# Side-chain replacements in a minibinder for the molybdopterin synthase sulfur carrier subunit

The target is a bacterial molybdopterin synthase sulfur carrier subunit.

Target sequence: MNLTIKYYAFLRDKAGVSSEVIDVDIRTAEELYNLLNEKYQFQIDKSQLRVAVNDEFVDFNTSLVGNDKVVFIPPVAGG

Starting binder sequence: QPLSPNQQKIKNFIKKVQKLLGTSPKPEEELVKLAHDASGFSLEYVKDLIEALRFVEMIEEFFENGVKYLKKLNQ

Computed backbone of the complex, before any changes:
């Protein structure tokens, strides 16, 4: 399925891009995150992030469908 | 399922941003300053979160007299 993903803060720095469209064979937000975490070596457990799909914050066990917009919100950082 | 402490911090910050927007649009620069002052989180993180909320269409932007405003999308 094709997904649009945007990266912010620490995740953007690690990915080296602000956004990408990927074609992957996964079922859930957790499976997506696990794939990206390994690919980019985020080295952050999913318990440190929130995930939004389209216009809603969701659990990581949420199923994804083609053309979903996915955002991972990284841990808050103080200045 | 209970959120972790970090997930709760993110959730609480998002609620605060949406509460600061309230029922009327705000200039983007005002929202950023209010959210930064209220949280103590870096300006960079605050700006990134606000843009993420716009990307997922929880908030929207419009321009009035050359000033960018933000508002809740479902309002």
């Amino acid at each position: 399925m094709n997904l649009t993903i945007k990266y912010y803060a620490f995740l953007r720095d690690k990915a080296g891009v602000s956004s990408e469209v990927i074609d992957v064979d996964i079922r859930t937000a957790e499976e997506l995150y696990n794939l990206l975490n390994e690919k980019y070596q985020f080295q952050i457990d999913k318990s440190q992030l929130r995930v939004a799909v389209n216009d809603e914050f969701v659990d990581f066990n949420t199923s994804l469908v083609g053309n979903d917009k996915v955002v991972f919100i990284p841990p808050v950082a103080g200045g | 399922q209970p959120l972790s402490p970090n997930q709760q911090k993110i959730k609480n910050f998002i609620k605060k941003v949406q509460k600061l927007l309230g029922t009327s649009p705000k200039p983007e620069e005002e929202l950023v300053k209010l959210a930064h002052d209220a949280s103590g989180f870096s300006l960079e993180y605050v700006k990134d979160l606000i843009e993420a909320l716009r990307f997922v269409e929880m908030i929207e932007e419009f321009f009035e007299n050359g000033v960018k405003y933000l508002k809740k999308l479902n309002q």

Every structure and effect reported here rests on computational prediction rather than measurement.

## Glu44Asp

With Glu44Asp, the predicted interaction is essentially undisturbed. Binder Glu44, in helix 3, forms a salt bridge with target Arg12, whereas the shorter aspartate makes no steady contact. This bridge therefore seems dispensable. The starting sequence remains the working design, the best so far and the parent of the next mutant.

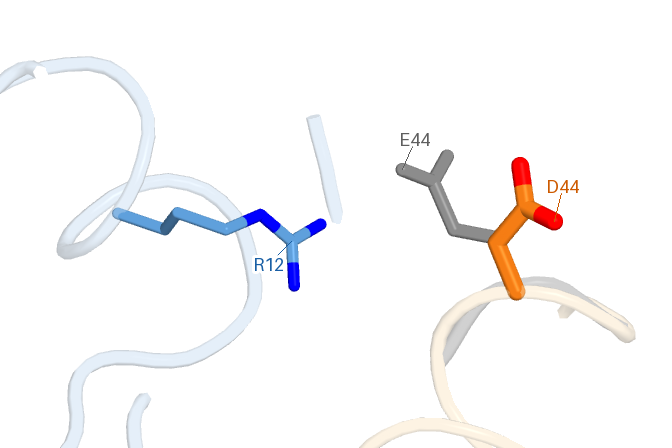
Glu44Asp beside target Arg12, with the old side chain in gray, the new one in orange and the target in blue. The close-ups each come from a single predicted structure, whose polar contacts are dashed; the text counts only contacts that most of the models share.

## Gln7Glu, Ile10Leu, Phe41Leu and Leu49Tyr

These replacements are expected to weaken binding greatly and are not kept. In the working design, binder Gln7 hydrogen-bonds to the backbone of target Lys46 and Leu49. Binder Ile10 and Leu49 both touch target Ile73, and binder Phe41 rests on target Val76. The mutant cannot be placed reliably on the target, so its contacts cannot identify the cause.

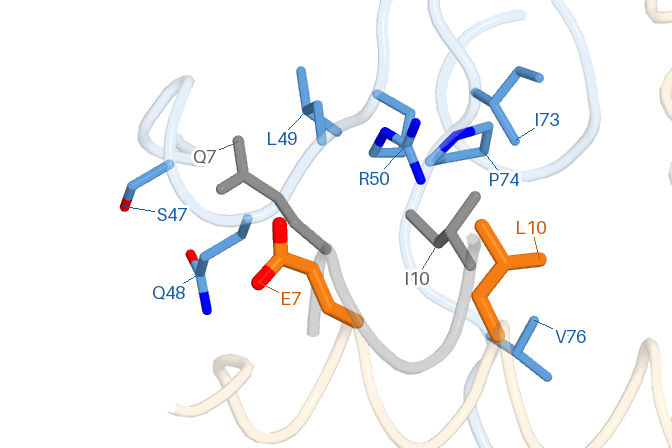
Gln7Glu and Ile10Leu near target Ser47, Leu49, Arg50 and Ile73.

## Gln7Tyr

Compared with the working design, the Gln7Tyr mutant is predicted to bind far more weakly, and it is discarded. The glutamine, in helix 1, lies against target Ser47, Leu49 and Arg50 while bonding to the backbone there. With tyrosine, no dependable binding arrangement emerges. A bulky ring probably cannot reproduce the hydrogen bonds of the slender amide.

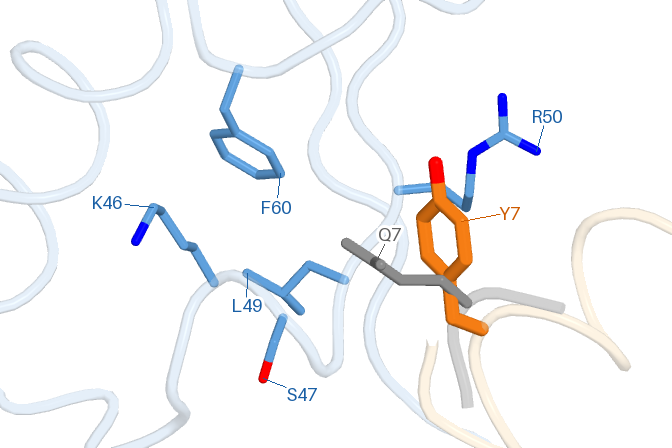
Gln7Tyr among target Lys46, Ser47, Leu49, Arg50 and Phe60.

## Ser4Thr, Gln7Glu, Leu21Ile and Val56Gly

Due to these replacements, the modelled interaction is severely undermined, and the working design stands. Beforehand, binder Ser4 hydrogen-bonds to the backbone of target Ser47, binder Val56 touches target Val71, and binder Leu21 has no steady partner. The mutant's position on the target is uncertain. Glutamate at position 7 lacks the amide that donates hydrogen bonds to backbone carbonyls, a plausible cause that is not isolated here.

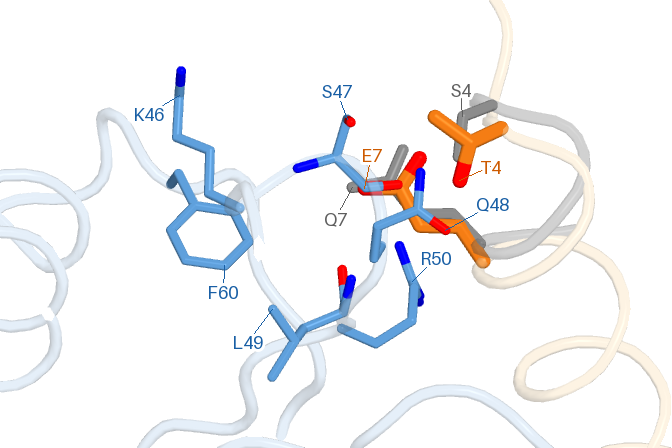
Gln7Glu and Ser4Thr, laid onto the earlier design's pose, near target Lys46, Ser47, Leu49 and Arg50.

## Glu51Asp

Glu51Asp is expected to improve binding, and it enters the working design. In helix 3, the glutamate forms a salt bridge with target Lys6 and leans on target Tyr8. Aspartate preserves both contacts and adds hydrogen bonds to Tyr8. Neighbouring binder Ala52 also gains a backbone hydrogen bond to that tyrosine and contact with target Val71, although binder Tyr45 and Phe55 each lose some packing. The shorter acid may let the helix settle more closely against the tyrosine.

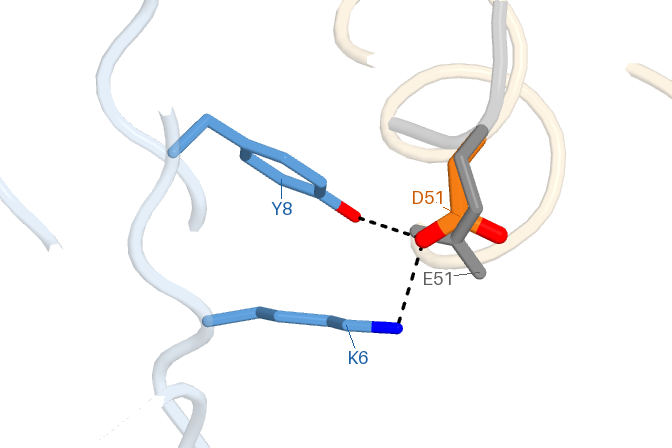
Glu51Asp with target Lys6 and Tyr8.

## Leu3Lys, Phe41Thr, Tyr45Asp and Glu57Arg

Against the working design, this mutant has much weaker computed binding and is set aside. Binder Tyr45 covers target Pro74 and Val76 and bonds to the proline's backbone, whereas aspartate offers only a hydrogen bond to the backbone of target Ala77. Binder Arg57 forfeits the salt bridge to target Lys69, binder Thr41 merely grazes the target, and position 3 makes little contact either way. Lost aromatic packing and the charge reversal could both contribute.

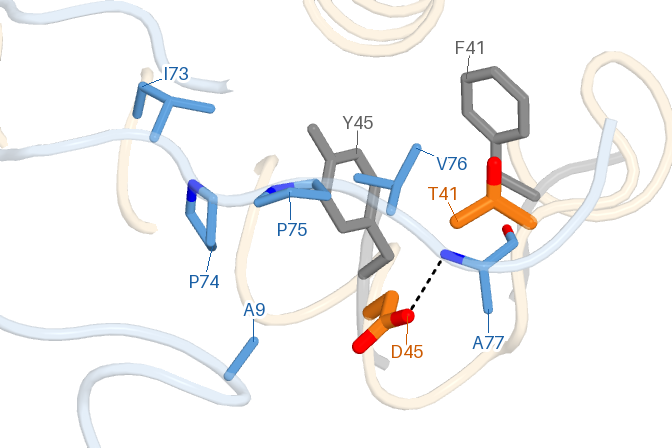
Tyr45Asp and Phe41Thr near target Pro74, Pro75, Val76 and Ala77.

## Ile10Ala

Due to Ile10Ala, the predicted interaction is strongly undermined, so isoleucine stays. From helix 1, it spans target Leu49, Arg50 and Ile73, while alanine reaches only Arg50. The small methyl group probably leaves this largely nonpolar patch underfilled.

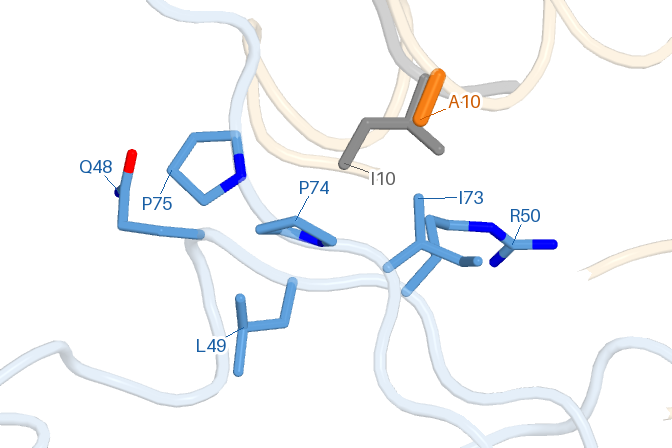
Ile10Ala facing target Leu49, Arg50 and Ile73.

## Gln18Lys

Gln18Lys is expected to leave binding about as it is and is not adopted. Neither side chain at this helix 1 position makes steady contact with the target, which likely explains why the added charge matters little.

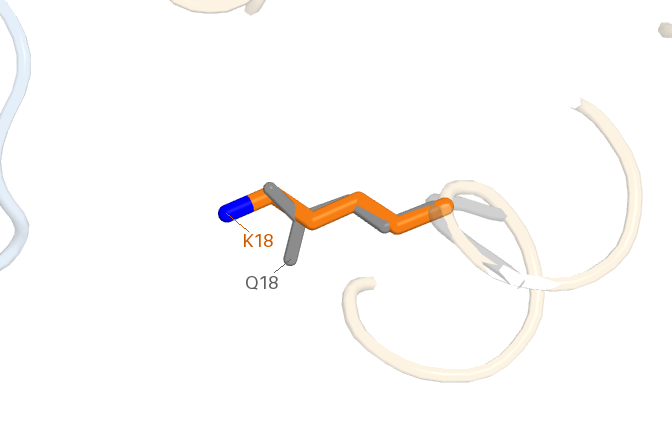
Gln18Lys, with no target residue close enough to be drawn.

## Lys11Tyr, Asp48Ser, Leu49Tyr and Val56Ile

This mutant is predicted to bind far more weakly than the working design and is dropped. Serine at position 48 still touches target Tyr8 but loses the aspartate's salt bridge to target Arg12 and hydrogen bond to the backbone of target Ala9. Binder Ile56 keeps the valine's packing without its backbone bond to target Asp55. Binder Tyr49 gains a bond to the backbone of target Pro74, and position 11 remains marginal. Losing Asp48 is a reasonable explanation, though crowding by the larger residues is also possible.

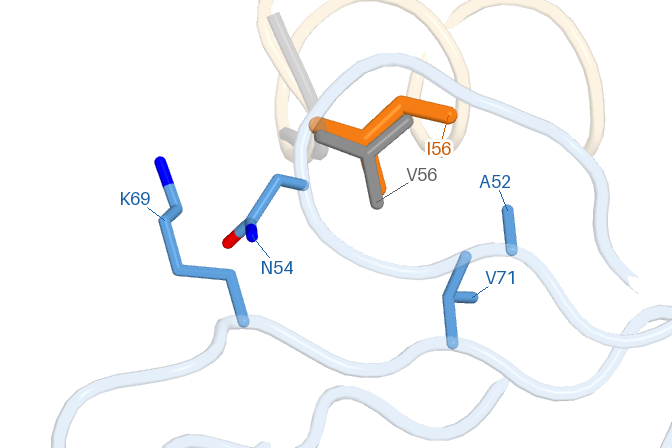
Val56Ile near target Ala52, Asn54, Lys69 and Val71.

## Leu49Val

Due to Leu49Val, the modelled interaction is reinforced, and the replacement is carried forward. The leucine in helix 3 sits against target Ile73, which valine only brushes, so the local contact does not explain the gain. Elsewhere, binder Leu3 now packs against target Arg50, binder Gln7 bonds to the backbone of target Ser47, and binder Ile10 reaches target Pro75. A smaller residue may allow helix 1 to seat better.

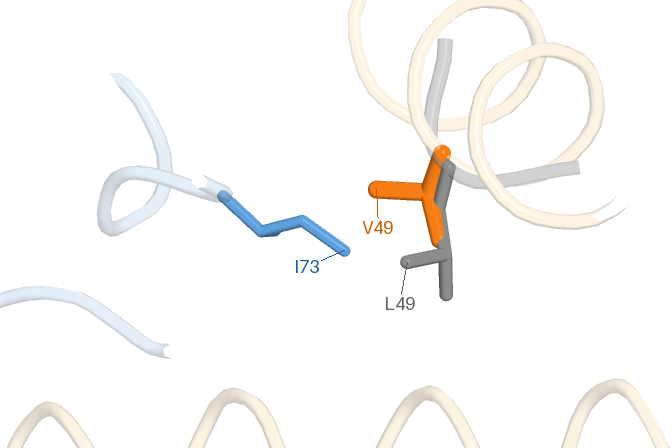
Leu49Val beside target Ile73.

## Ile14Leu, Phe41Leu, Tyr45Asp and Phe55Tyr

These replacements are expected to weaken binding sharply, and none is retained. Binder Leu14 still meets target Phe57, binder Leu41 meets target Val76, and binder Tyr55 lies along target Lys6 and Lys69. Binder Asp45, however, loses all the tyrosine's steady contacts with target Pro74, Pro75 and Val76. A short, charged side chain seems poorly suited to that nonpolar stretch, although the other replacements may share responsibility.

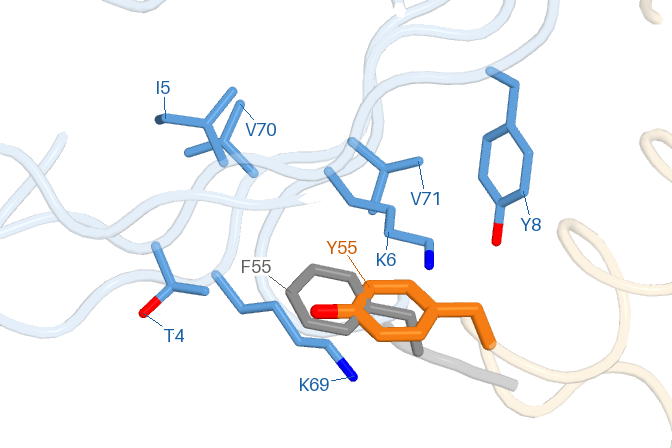
Phe55Tyr near target Thr4, Lys6, Lys69 and Val71.

## Ser4Thr, Lys26Val, Val56Ser and Ile59Val

This mutant and the working design are predicted to bind about equally, so the latter stands. Binder Thr4 preserves the hydrogen bond to the backbone of target Ser47, and positions 26 and 59 have no steady contacts. Binder Ser56 only skims target Ala52, Asn54, Asp55 and Val71, all of which valine engages. Close packing there appears unnecessary in this combination.

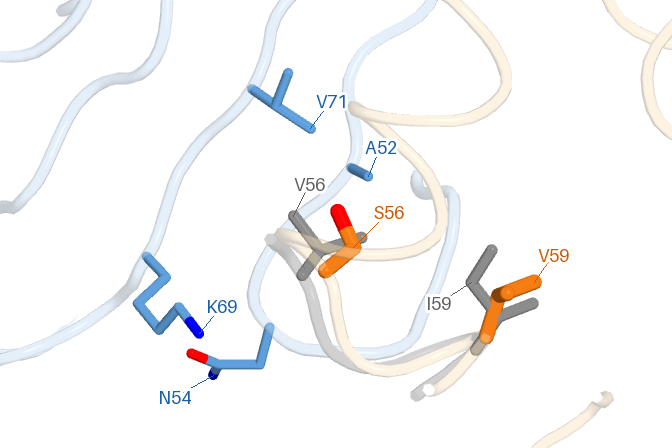
Val56Ser and Ile59Val with target Ala52, Asn54, Lys69 and Val71.

## Gln7Glu, Val49Leu, Asp51Glu and Val56Gly

Due to this combination, the computed interaction is severely undermined, and the mutant is rejected. It reverses both earlier gains, alters the glutamine that bonds to the backbone of target Lys46, Ser47 and Leu49, and removes the side chain at position 56. As with the other Gln7Glu mutants, no reliable complex emerges, which casts suspicion on that replacement without isolating it.

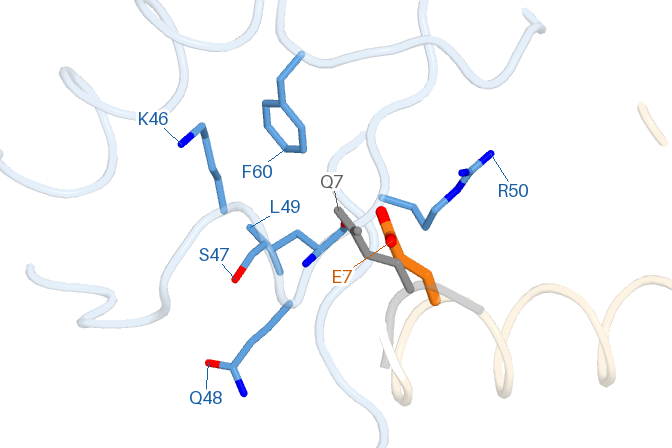
Gln7Glu near target Lys46, Ser47, Leu49 and Arg50.

## Phe41Tyr, Val46Thr, Glu57Asp and Lys71Arg

Together, these replacements are expected to improve binding, and all join the working design. In a binder loop, Tyr41 extends the phenylalanine's contact with target Val76 to Ala77. Binder Asp57 maintains the salt bridge to target Lys69, while binder positions 46 and 71 still lack steady contacts. Binder Lys9 and Tyr45 gain packing against target Val76 and Pro74, respectively. Better coverage of the target's tail may account for the gain, but no single replacement can be credited.

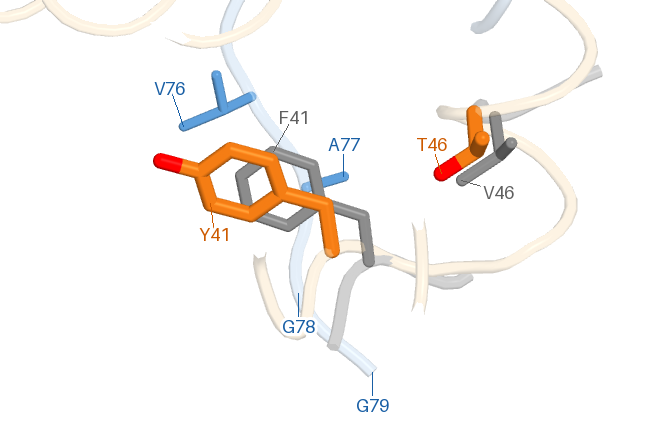
Phe41Tyr and Val46Thr with target Val76, Ala77, Gly78 and Gly79.

## Ile10Leu

Relative to the working design, the Ile10Leu mutant is predicted to bind more weakly and is not kept. Leucine retains contact with target Arg50 and Ile73 but misses target Leu49 and Pro75. Since the two side chains are the same size, the site appears to prefer the shape of isoleucine as well as its bulk.

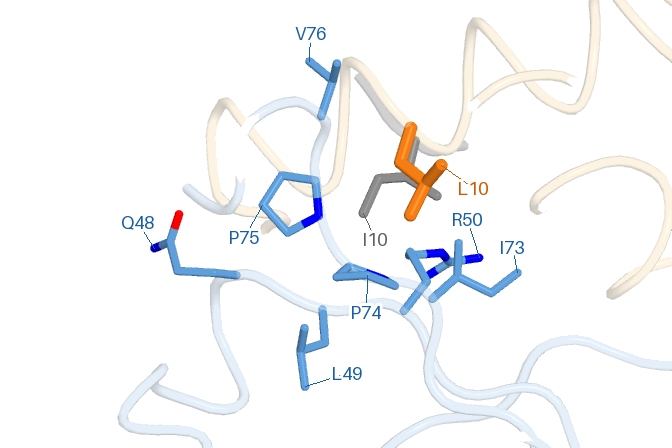
Ile10Leu among target Leu49, Arg50, Ile73 and Pro75.

## Tyr41Phe, Val56Gly, Asp57Glu and Met58Ala

Due to these replacements, the predicted interaction is greatly undermined, and the working design is unchanged. Binder Gly56 keeps the backbone bond to target Asp55 but loses the valine's packing, and binder Ala58 no longer reaches target Phe57. The reversion at position 41 loses contact with target Ala77, while that at 57 keeps its salt bridge. Because serine is tolerated at 56, the likelier causes are the missing methionine or glycine's flexibility at the end of helix 3.

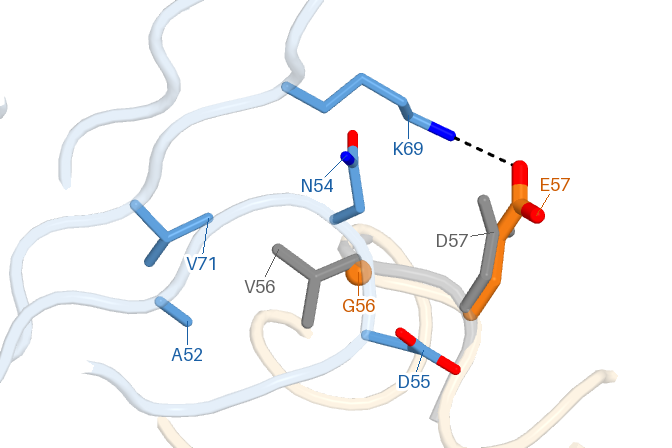
Val56Gly and Asp57Glu near target Ala52, Asn54, Asp55, Lys69 and Val71.

## Tyr41Thr

Tyr41Thr is expected to leave binding much as it is, and tyrosine stays. Threonine still touches target Val76, though no longer Ala77. An aromatic ring thus seems unnecessary here, which suggests that the earlier loss involving Phe41Thr stems mainly from its accompanying replacements.

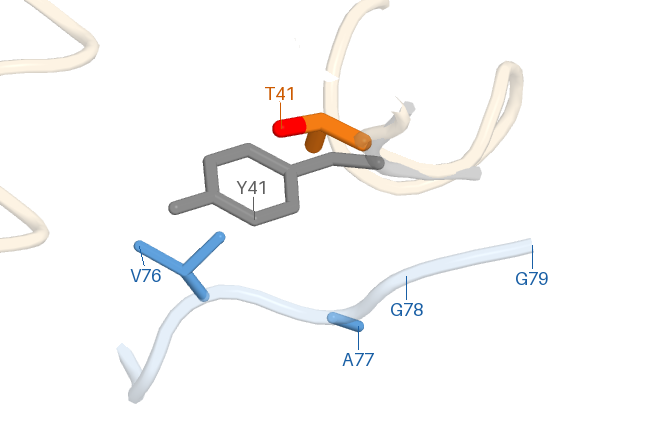
Tyr41Thr beside target Val76, Ala77, Gly78 and Gly79.

## The resulting design and the target's preferences

The best design carries Phe41Tyr, Val46Thr, Leu49Val, Glu51Asp, Glu57Asp and Lys71Arg. It is predicted to bind far better than the starting design, and its interface is modelled with confidence.

Final binder sequence: QPLSPNQQKIKNFIKKVQKLLGTSPKPEEELVKLAHDASGYSLEYTKDVIDALRFVDMIEEFFENGVKYLRKLNQ

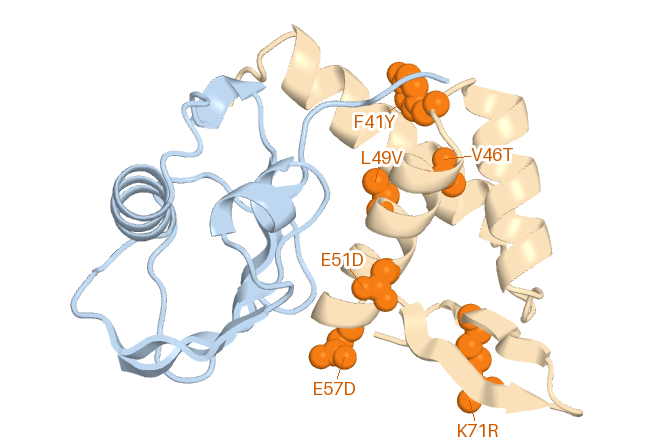
The whole final complex, with the target in pale blue, the binder in pale orange and side chains that differ from the start as orange spheres.

In binder helix 1, the predictions favor glutamine at position 7, bonding to the backbone of target Lys46 and Leu49, and isoleucine at 10, filling the patch around target Leu49, Arg50, Ile73 and Pro75. In helix 3, they favor a compact valine at 49 and a short acid at 51, facing target Lys6 and Tyr8. Single replacements support each of these preferences.

Combined replacements suggest, less firmly, keeping binder Tyr45 against the target's nonpolar tail, binder Asp48 near target Arg12, an acid at 57 opposite target Lys69, and binder Met58 on target Phe57. Binder positions 4, 18, 41 and 44 tolerate some change, and 56 can accept serine. The predictions argue against tyrosine at 7 and alanine or leucine at 10 and, more tentatively, against glutamate at 7, aspartate at 45, tyrosine at 49 and glycine at 56.